# Interface edits in an antibody Fv designed against 14-3-3 protein epsilon

The target was 14-3-3 protein epsilon.

Target sequence: MADREHFVYQAKLAEQAERYDEMVESMKSVAGKDVELTVEERNLLSVAYKNVIGARRASWRIISSIEQKEESKGGEDKLKMIREYRQTSNKRWVLICRFLS

Starting Fv, numbered sequentially along each chain: VH: DVQLQESGPSLVKPSQTLSLTCSVTGDIDEDDEWSWIRKFPGNRLEYMGYVDSMGLAEYNPSLKSRISITRDTSKNQYYLDLNSVTTEDTATYYCANMELDYWGQGTLVTVSA VL: DIVLTQSPATLSVTPGNSVSLSCRASQSVDVFLHWYQQKSHESPRLLIKYIKKLESGIPSRFSGSGSGTDFTLSINSVETEDFGMYFCQQGQTDIPTFGGGTKLEIK

Predicted structure:
Amino acid sequence: MADREHFVYQAKLAEQAERYDEMVESMKSVAGKDVELTVEERNLLSVAYKNVIGARRASWRIISSIEQKEESKGGEDKLKMIREYRQTSNKRWVLICRFLS
Amino acid sequence: DVQLQESGPSLVKPSQTLSLTCSVTGDIDEDDEWSWIRKFPGNRLEYMGYVDSMGLAEYNPSLKSRISITRDTSKNQYYLDLNSVTTEDTATYYCANMELDYWGQGTLVTVSA
Amino acid sequence: DIVLTQSPATLSVTPGNSVSLSCRASQSVDVFLHWYQQKSHESPRLLIKYIKKLESGIPSRFSGSGSGTDFTLSINSVETEDFGMYFCQQGQTDIPTFGGGTKLEIK
Repeated sequence: MADREHFVYQAKLAEQAERYDEMVESMKSVAGKDVELTVEERNLLSVAYKNVIGARRASWRIISSIEQKEESKGGEDKLKMIREYRQTSNKRWVLICRFLS
Repeated sequence: DVQLQESGPSLVKPSQTLSLTCSVTGDIDEDDEWSWIRKFPGNRLEYMGYVDSMGLAEYNPSLKSRISITRDTSKNQYYLDLNSVTTEDTATYYCANMELDYWGQGTLVTVSA
Repeated sequence: DIVLTQSPATLSVTPGNSVSLSCRASQSVDVFLHWYQQKSHESPRLLIKYIKKLESGIPSRFSGSGSGTDFTLSINSVETEDFGMYFCQQGQTDIPTFGGGTKLEIK
């Protein structure tokens, strides 16, 4: 229980700092305790995931825009780096999403 | 290649809930995301919303709390529920992938007393 | 909401002539402007992604241009199978929007 309250407070700090990836990590520790979540904890978890999803979609658009502009220029070296970055970011995203299951 | 097919009633009475199913086959995986779009008489297209790989949905604000989009990934089926329909909801309903490059054939739903 | 205004609403053309269809966005959509064709009793068909990238199987007489808020779909030497509705769509926002469409019909 002391550890649970610790993680809830960490999630609140992360929310105020707009670090929603950290907020998700804190709330994973709360949800993984095999106990029923309070209303506050469920709201915190919901806020954290909604923001991570939104940030992921925004990041995808930014990288897609850069990729399309670079394809127009024919910059093969930079395209390779852009595509590698996208693969790395997708791997991190998949790890975050699989927690919900 | 991906194949999508809409199914459900073609006639719904006002104030009822319109319920449609999208069945998807082909080159798909559990991380894919799926959309519903409708086309009104007069050729206006409206994006209704999508459901992501985790089952979370985002909706067109114009539909507010009347819409629900859900998924059963084990069956590769995706569902649209539109509550409290009126004759203004008469349209052809399509499901599509998130990128909107694969579309179902569409199903005409008429809302009439 | 990003509003896409297509003009003209209807465009009558004799086959063999060339046409341009306009799409104007109420604010920038960056590169996320796409074009669809829809013939009677068919589903929309993606023609062009990202302003100018022609989809596989689409005839080279179709092309797209523009940037920011003003976009054009061009059809060089219209053929009879080209008649139907044309829509632009923006993907800049999580909930995309479509233009009101341009009907391309035989003159």

All structures and outcomes described here were computed predictions for the binding interface, not measurements.

## Trial 1: VH L56V

VH L56V shortened a CDR-H2 leucine that only grazed target I53. Predicted binding was preserved, and the starting design remained the reference, the best design so far. The valine rested against target Y49, which also gained a hydrogen bond from VH D52, but these contacts brought no evident advantage.

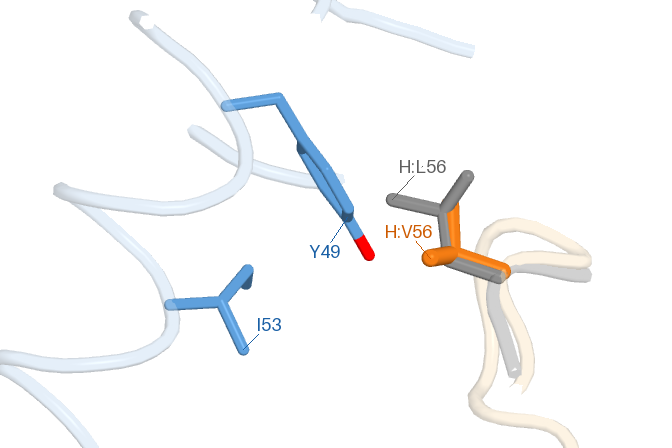
VH L56V beside target Y49 and I53, with the old side chain in gray, the new one in orange and target residues in blue. The close-ups each come from a single predicted structure, whose polar contacts are dashed; the text goes by what most predictions agree on, which may be fewer bonds.

## Trial 2: VH M54F + VH L56Y

VH M54F + VH L56Y put aromatic rings into CDR-H2, where the methionine had touched target C97 and L100 and the leucine had brushed I53. Adding the pair was predicted to tighten binding, and this variant became the reference.

VH F54 lay against target Y49, C97, R98 and S101, while Y49 also met VH Y56 and hydrogen-bonded to VH D52. Target R57 exchanged its polar links to VH E33 and VH Y50 for a salt bridge with VL D94. The rings probably covered the surface around target Y49 more fully, although neither edit could be credited alone.

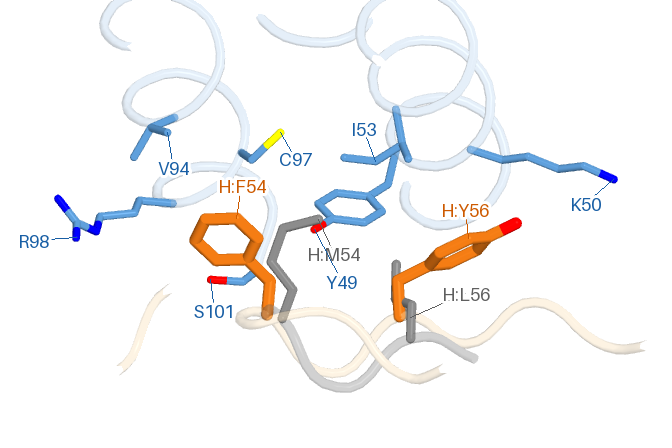
VH M54F + VH L56Y among target Y49, K50, I53, V94, C97, R98 and S101.

## Trial 3: VL Y50N + VL K53H

In CDR-L2, VL Y50 leaned on target Q68 and VL K53 formed a salt bridge with target E71. The modelled consequence of VL Y50N + VL K53H was a loss in binding, so the reference stood. Both new residues contacted Q68, the histidine by a hydrogen bond, but the bridge disappeared and VL V31 left target K69. Losing either the ring or the charge could have been responsible.

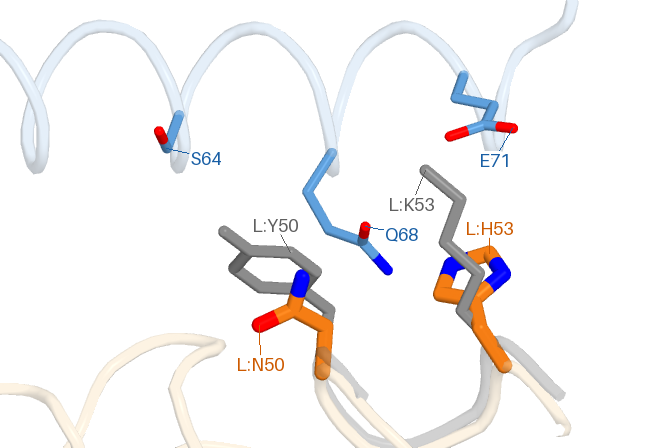
VL Y50N + VL K53H near target S64, Q68 and E71.

## Trial 4: VH Y50F

VH Y50F removed the hydroxyl from a CDR-H2 ring lying against target R57. The variant was expected to bind about as tightly as the reference and was not adopted. Phenylalanine kept the contact, and VH E33 regained its salt bridge to R57, suggesting that the hydroxyl was dispensable here.

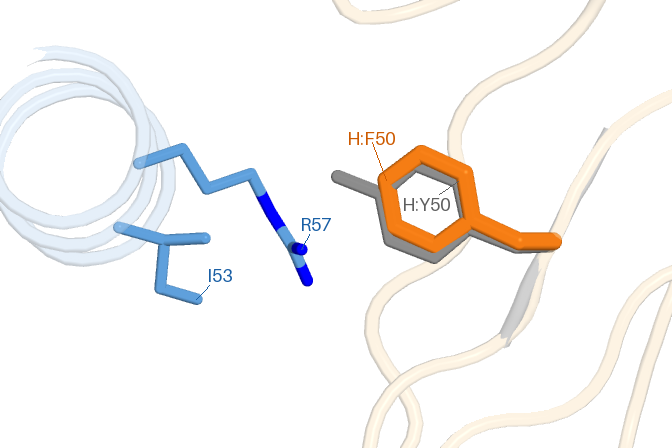
VH Y50F with target I53 and R57.

## Trial 5: VL Y50K

VL Y50K replaced the ring beside target Q68 with a flexible, positively charged chain. According to the model, this probably impaired recognition, and the tyrosine was kept. A backbone hydrogen bond to Q68 replaced the packing, and VL V31 again lost target K69. That bond was apparently a poor substitute for a broad aromatic surface.

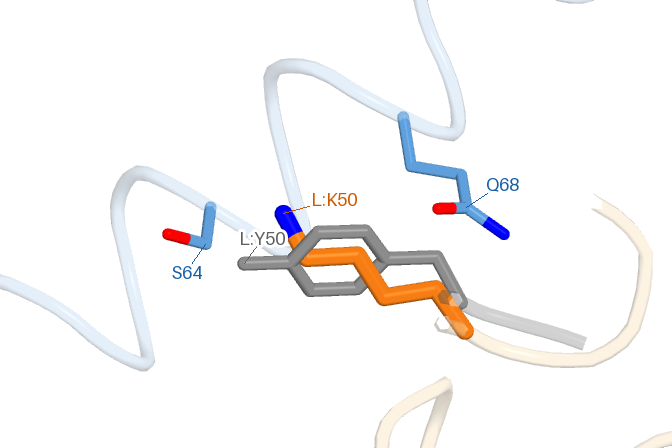
VL Y50K beside target S64 and Q68.

## Trial 6: VH E30T + VL F32I

VH E30T + VL F32I altered a CDR-H1 glutamate paired with target R98 and a CDR-L1 ring seated against target R61, S64 and S65. The variant showed a large loss of predicted affinity and was discarded. It could not be placed reliably on the target, so no new contacts could be read, and the costs of removing the charge and the ring could not be separated.

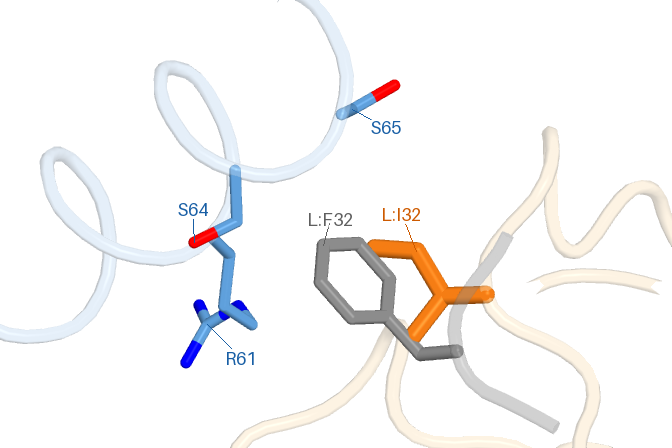
VL F32I with target R61, S64 and S65.

## Trial 7: VL G91D

VL G91D added an acidic side chain to a CDR-L3 position whose backbone hydrogen-bonded to target R61. Computed binding was essentially preserved, leaving the reference unchanged. The aspartate kept the backbone bond but formed no salt bridge, which may explain why its charge added nothing.

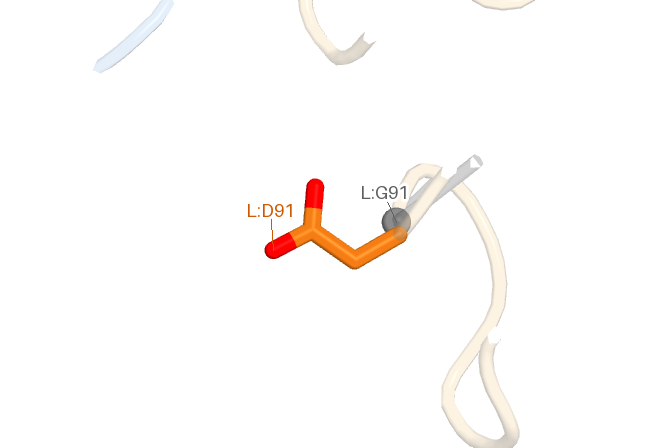
VL G91D, with no target residue close enough to be drawn.

## Trial 8: VH M98D

VH M98, in CDR-H3, made only marginal contact with target R57. Adding VH M98D was predicted to make little difference to binding, and it was not carried forward. R57 gained salt bridges with the aspartate and VH E33 and a hydrogen bond with VH Y50, while target R61 lost its backbone bonds to VL G91 and VL T93. Gains at one arginine may have been cancelled at the other.

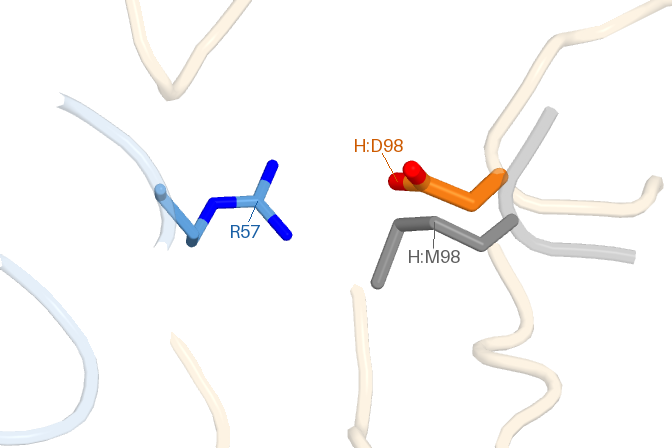
VH M98D next to target R57.

## Trial 9: VH Y50E + VH F54I

VH Y50E + VH F54I removed the ring against target R57 and the ring against target Y49, C97, R98 and S101. The computed result was a loss in binding, and the reference was retained. The glutamate formed a salt bridge with R57 as VL D94 lost its own, and the isoleucine kept the old contacts except R98. Exchanging one bridge for another probably could not repay the lost aromatic packing, though neither edit was tested alone.

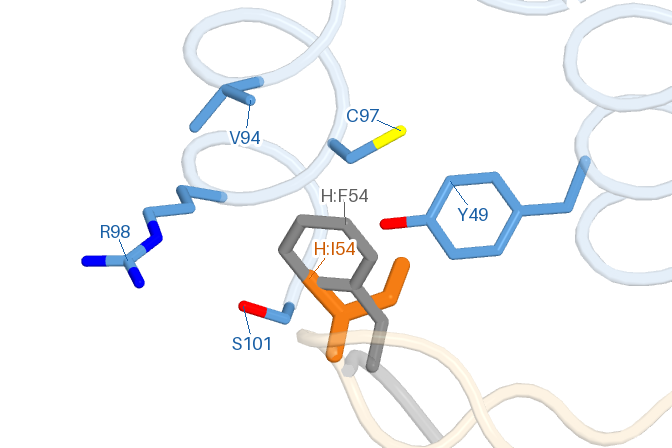
VH F54I among target Y49, V94, C97, R98 and S101.

## Trial 10: VH F54Y + VL T93P

VH F54Y + VL T93P added a hydroxyl to the ring touching target Y49, C97, R98 and S101, and put proline where the CDR-L3 backbone bonded to target R61. The variant was expected to bind far more weakly than the reference and was rejected.

The tyrosine no longer reached S101, and the proline touched R61 without the hydrogen bond. VL D94 lost its salt bridges to target R57 and R61, although R57 regained VH partners. Proline may have distorted the loop, but the added hydroxyl could also have contributed.

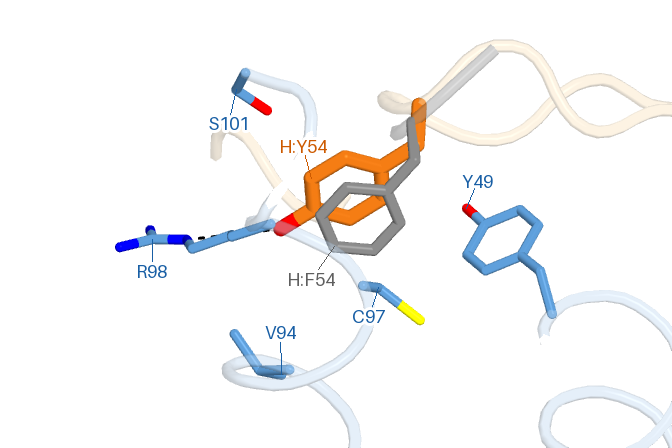
VH F54Y among target Y49, V94, C97, R98 and S101.

## Trial 11: VL F32V

VL F32V shrank the side chain spanning target R61, S64 and S65. In the model, recognition was severely impaired, and the reference stayed. No dependable bound structure emerged. Together with trial 6, this suggested that branched aliphatic residues could not replace the flat ring along this stretch of helix.

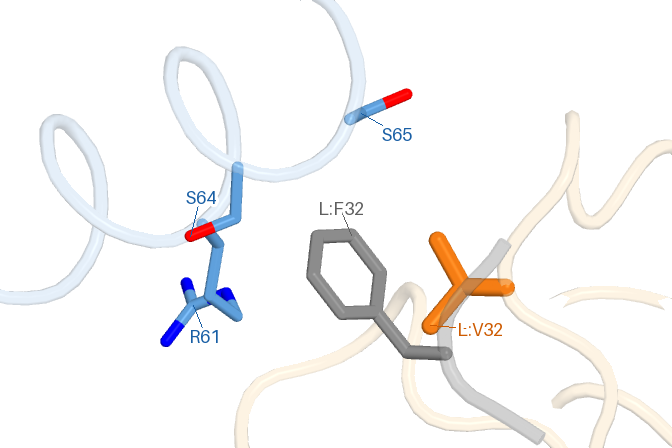
VL F32V facing target R61, S64 and S65.

## Trial 12: VH D31T

VH D31T exchanged a CDR-H1 aspartate, salt-bridged to target R98, for a neutral residue. The variant gained predicted affinity and became the reference, carrying VH M54F + VH L56Y with it.

The threonine nestled against target W93, V94 and C97. VH F54 moved off target R98 and S101, VH D52 traded its bond to target Y49 for contact with I53, and VH E33 and VH Y50 renewed their polar links to target R57. Threonine's methyl group probably suited the nonpolar patch better than a carboxylate, which is costly to strip of water, though the wider rearrangement may also have helped.

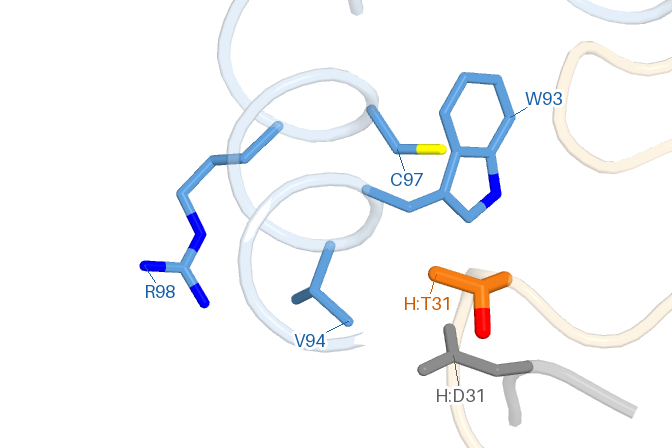
VH D31T beside target W93, V94, C97 and R98.

## Trial 13: VL D94N

VL D94N neutralized the CDR-L3 aspartate paired with target R61 while nearly keeping its shape. Predicted binding was greatly diminished, and the edit was dropped. A hydrogen bond replaced the salt bridge, and farther away VH Y56 lost target S46 and VH E58 lost its bridge to target K50. The negative charge thus seemed to anchor R61 and perhaps to position the whole Fv.

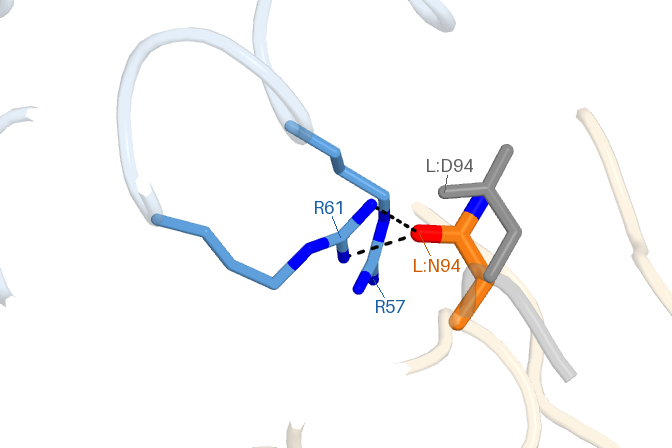
VL D94N with target R57 and R61.

## Trial 14: VH F54Y + VL Y50V

VH F54 now sat among target Y49, I53, W93, C97 and L100, while VL Y50 still lay against target Q68. Adding VH F54Y + VL Y50V was predicted to make binding much weaker, so the reference held. The bound arrangement was too uncertain to interpret. A hydroxyl in nonpolar surroundings and the missing ring at Q68 were both plausible causes.

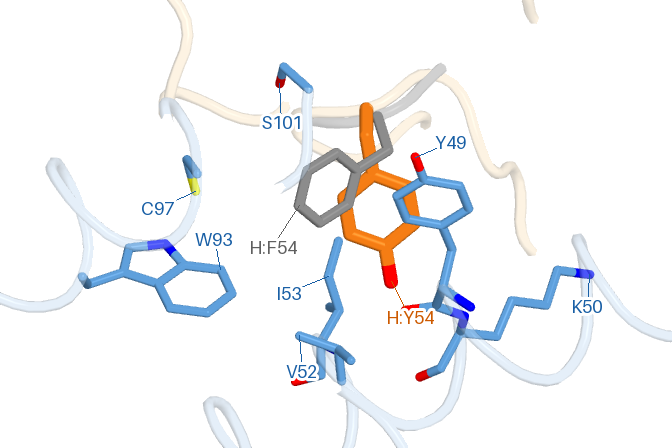
VH F54Y, laid onto the earlier design's pose, with target Y49, K50, V52, I53, W93, C97 and S101.

## Trial 15: VL G91I

VL G91I placed a bulky side chain on the glycine whose backbone bonded to target R61. Its modelled effect on binding was a loss, and glycine was retained. The isoleucine kept that bond and also touched target W60, so the contacts did not explain the result. Since aspartate had been tolerated, branching close to the backbone may have strained the loop.

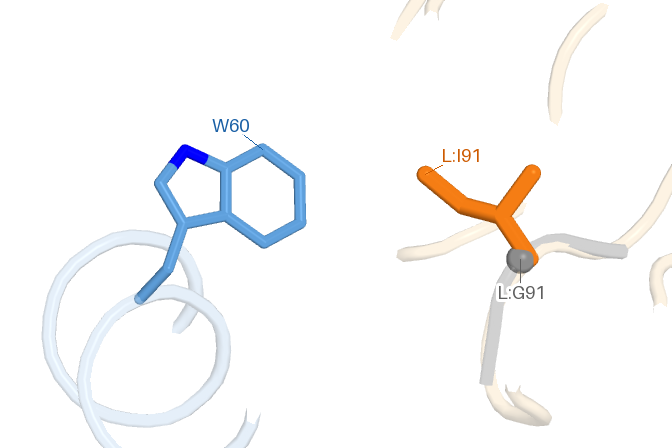
VL G91I next to target W60.

## Trial 16: VL D30S + VL G91E

VL D30S + VL G91E changed a CDR-L1 aspartate that hydrogen-bonded to target S65 and paired with K69, along with the glycine bonded to target R61. The variant was expected to bind much more weakly than the reference and was set aside. No trustworthy complex was obtained. Loss of the K69 bridge, poor accommodation of the longer glutamate, or both could have accounted for this.

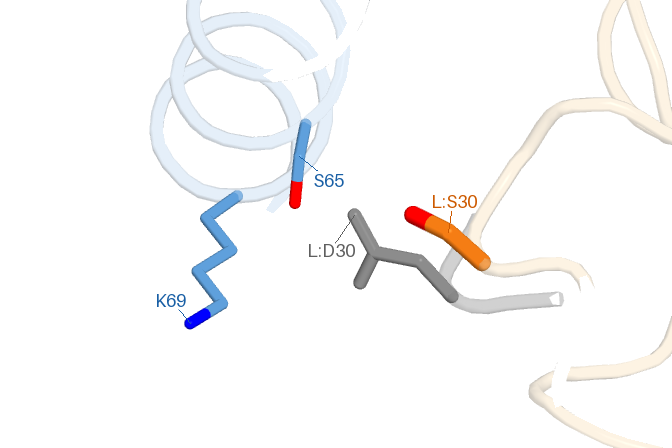
VL D30S near target S65 and K69.

## Trial 17: VH Y56D + VL Y50N

VH Y56D + VL Y50N replaced the tyrosine against target S46, Y49 and K50 and the tyrosine against target Q68. The model indicated strongly impaired recognition, and neither edit was kept. The aspartate formed a salt bridge with K50, and the asparagine touched Q68 and added a backbone hydrogen bond. Among other shifts, VH D52 lost target I53 and VH F54 lost target C97. The new polar links apparently could not replace the rings, although each edit's share was unresolved.

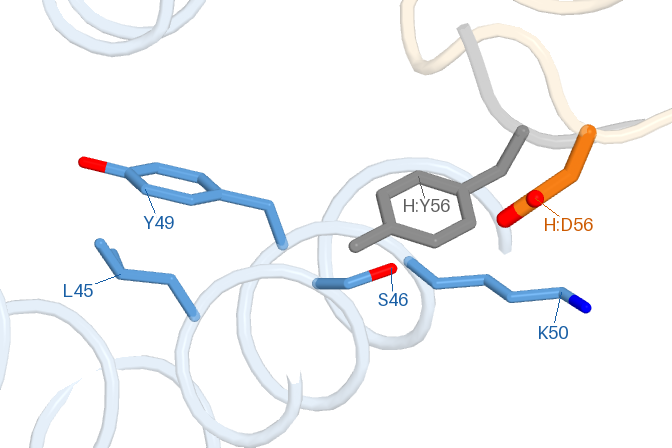
VH Y56D with target L45, S46, Y49 and K50.

## Trial 18: VL Y50V

VL Y50V, on its own, substituted a short branched residue for the ring against target Q68. Predicted affinity fell sharply, and the reference was unchanged. The model found no convincing placement on the target. This edit alone could therefore have explained trial 14, and with the lysine and asparagine variants it suggested a need for the ring.

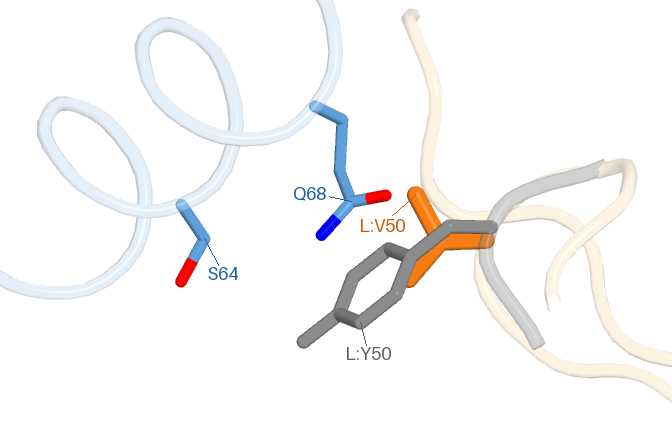
VL Y50V, laid onto the earlier design's pose, with target S64 and Q68.

## The final design and the target's preferences

The best design was that of trial 12, carrying VH D31T + VH M54F + VH L56Y. Its predicted binding was far better than that of the start, with moderate confidence in the modelled interface.

Final sequence: VH: DVQLQESGPSLVKPSQTLSLTCSVTGDIDETDEWSWIRKFPGNRLEYMGYVDSFGYAEYNPSLKSRISITRDTSKNQYYLDLNSVTTEDTATYYCANMELDYWGQGTLVTVSA VL: DIVLTQSPATLSVTPGNSVSLSCRASQSVDVFLHWYQQKSHESPRLLIKYIKKLESGIPSRFSGSGSGTDFTLSINSVETEDFGMYFCQQGQTDIPTFGGGTKLEIK

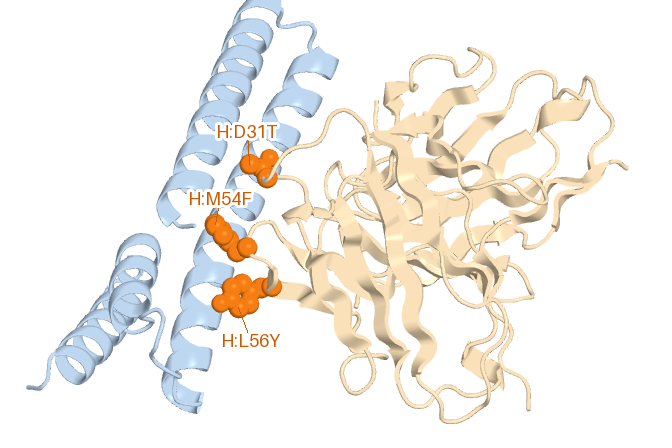
The whole final complex, with the target in pale blue, the binder in pale orange and side chains that differ from the start as orange spheres.

On VH, the predictions favored covering the target's largely nonpolar surface: a small neutral residue at 31 against target W93, V94 and C97, and aromatic residues at 54 and 56, introduced together, around target Y49. Target R57 was met by VH E33 and a ring at VH 50, whose hydroxyl appeared optional, while VH E58 paired with target K50.

On VL, they favored keeping rings at 32 and 50 along the target helix from R61 to Q68, and a negative charge at 94, with the backbone of VL 91 to 93 also holding R61. Support for an acid at VL 30, facing target K69, came only from a paired edit.

The changes to avoid were removing either VL ring, neutralizing VL D94 and placing a bulky branched residue at VL 91. Proline at VL 93 and tyrosine at VH 54 were suspect but never isolated. New salt bridges did not by themselves improve predicted binding, and the predictions favored close packing built around the existing charge pair at target R61.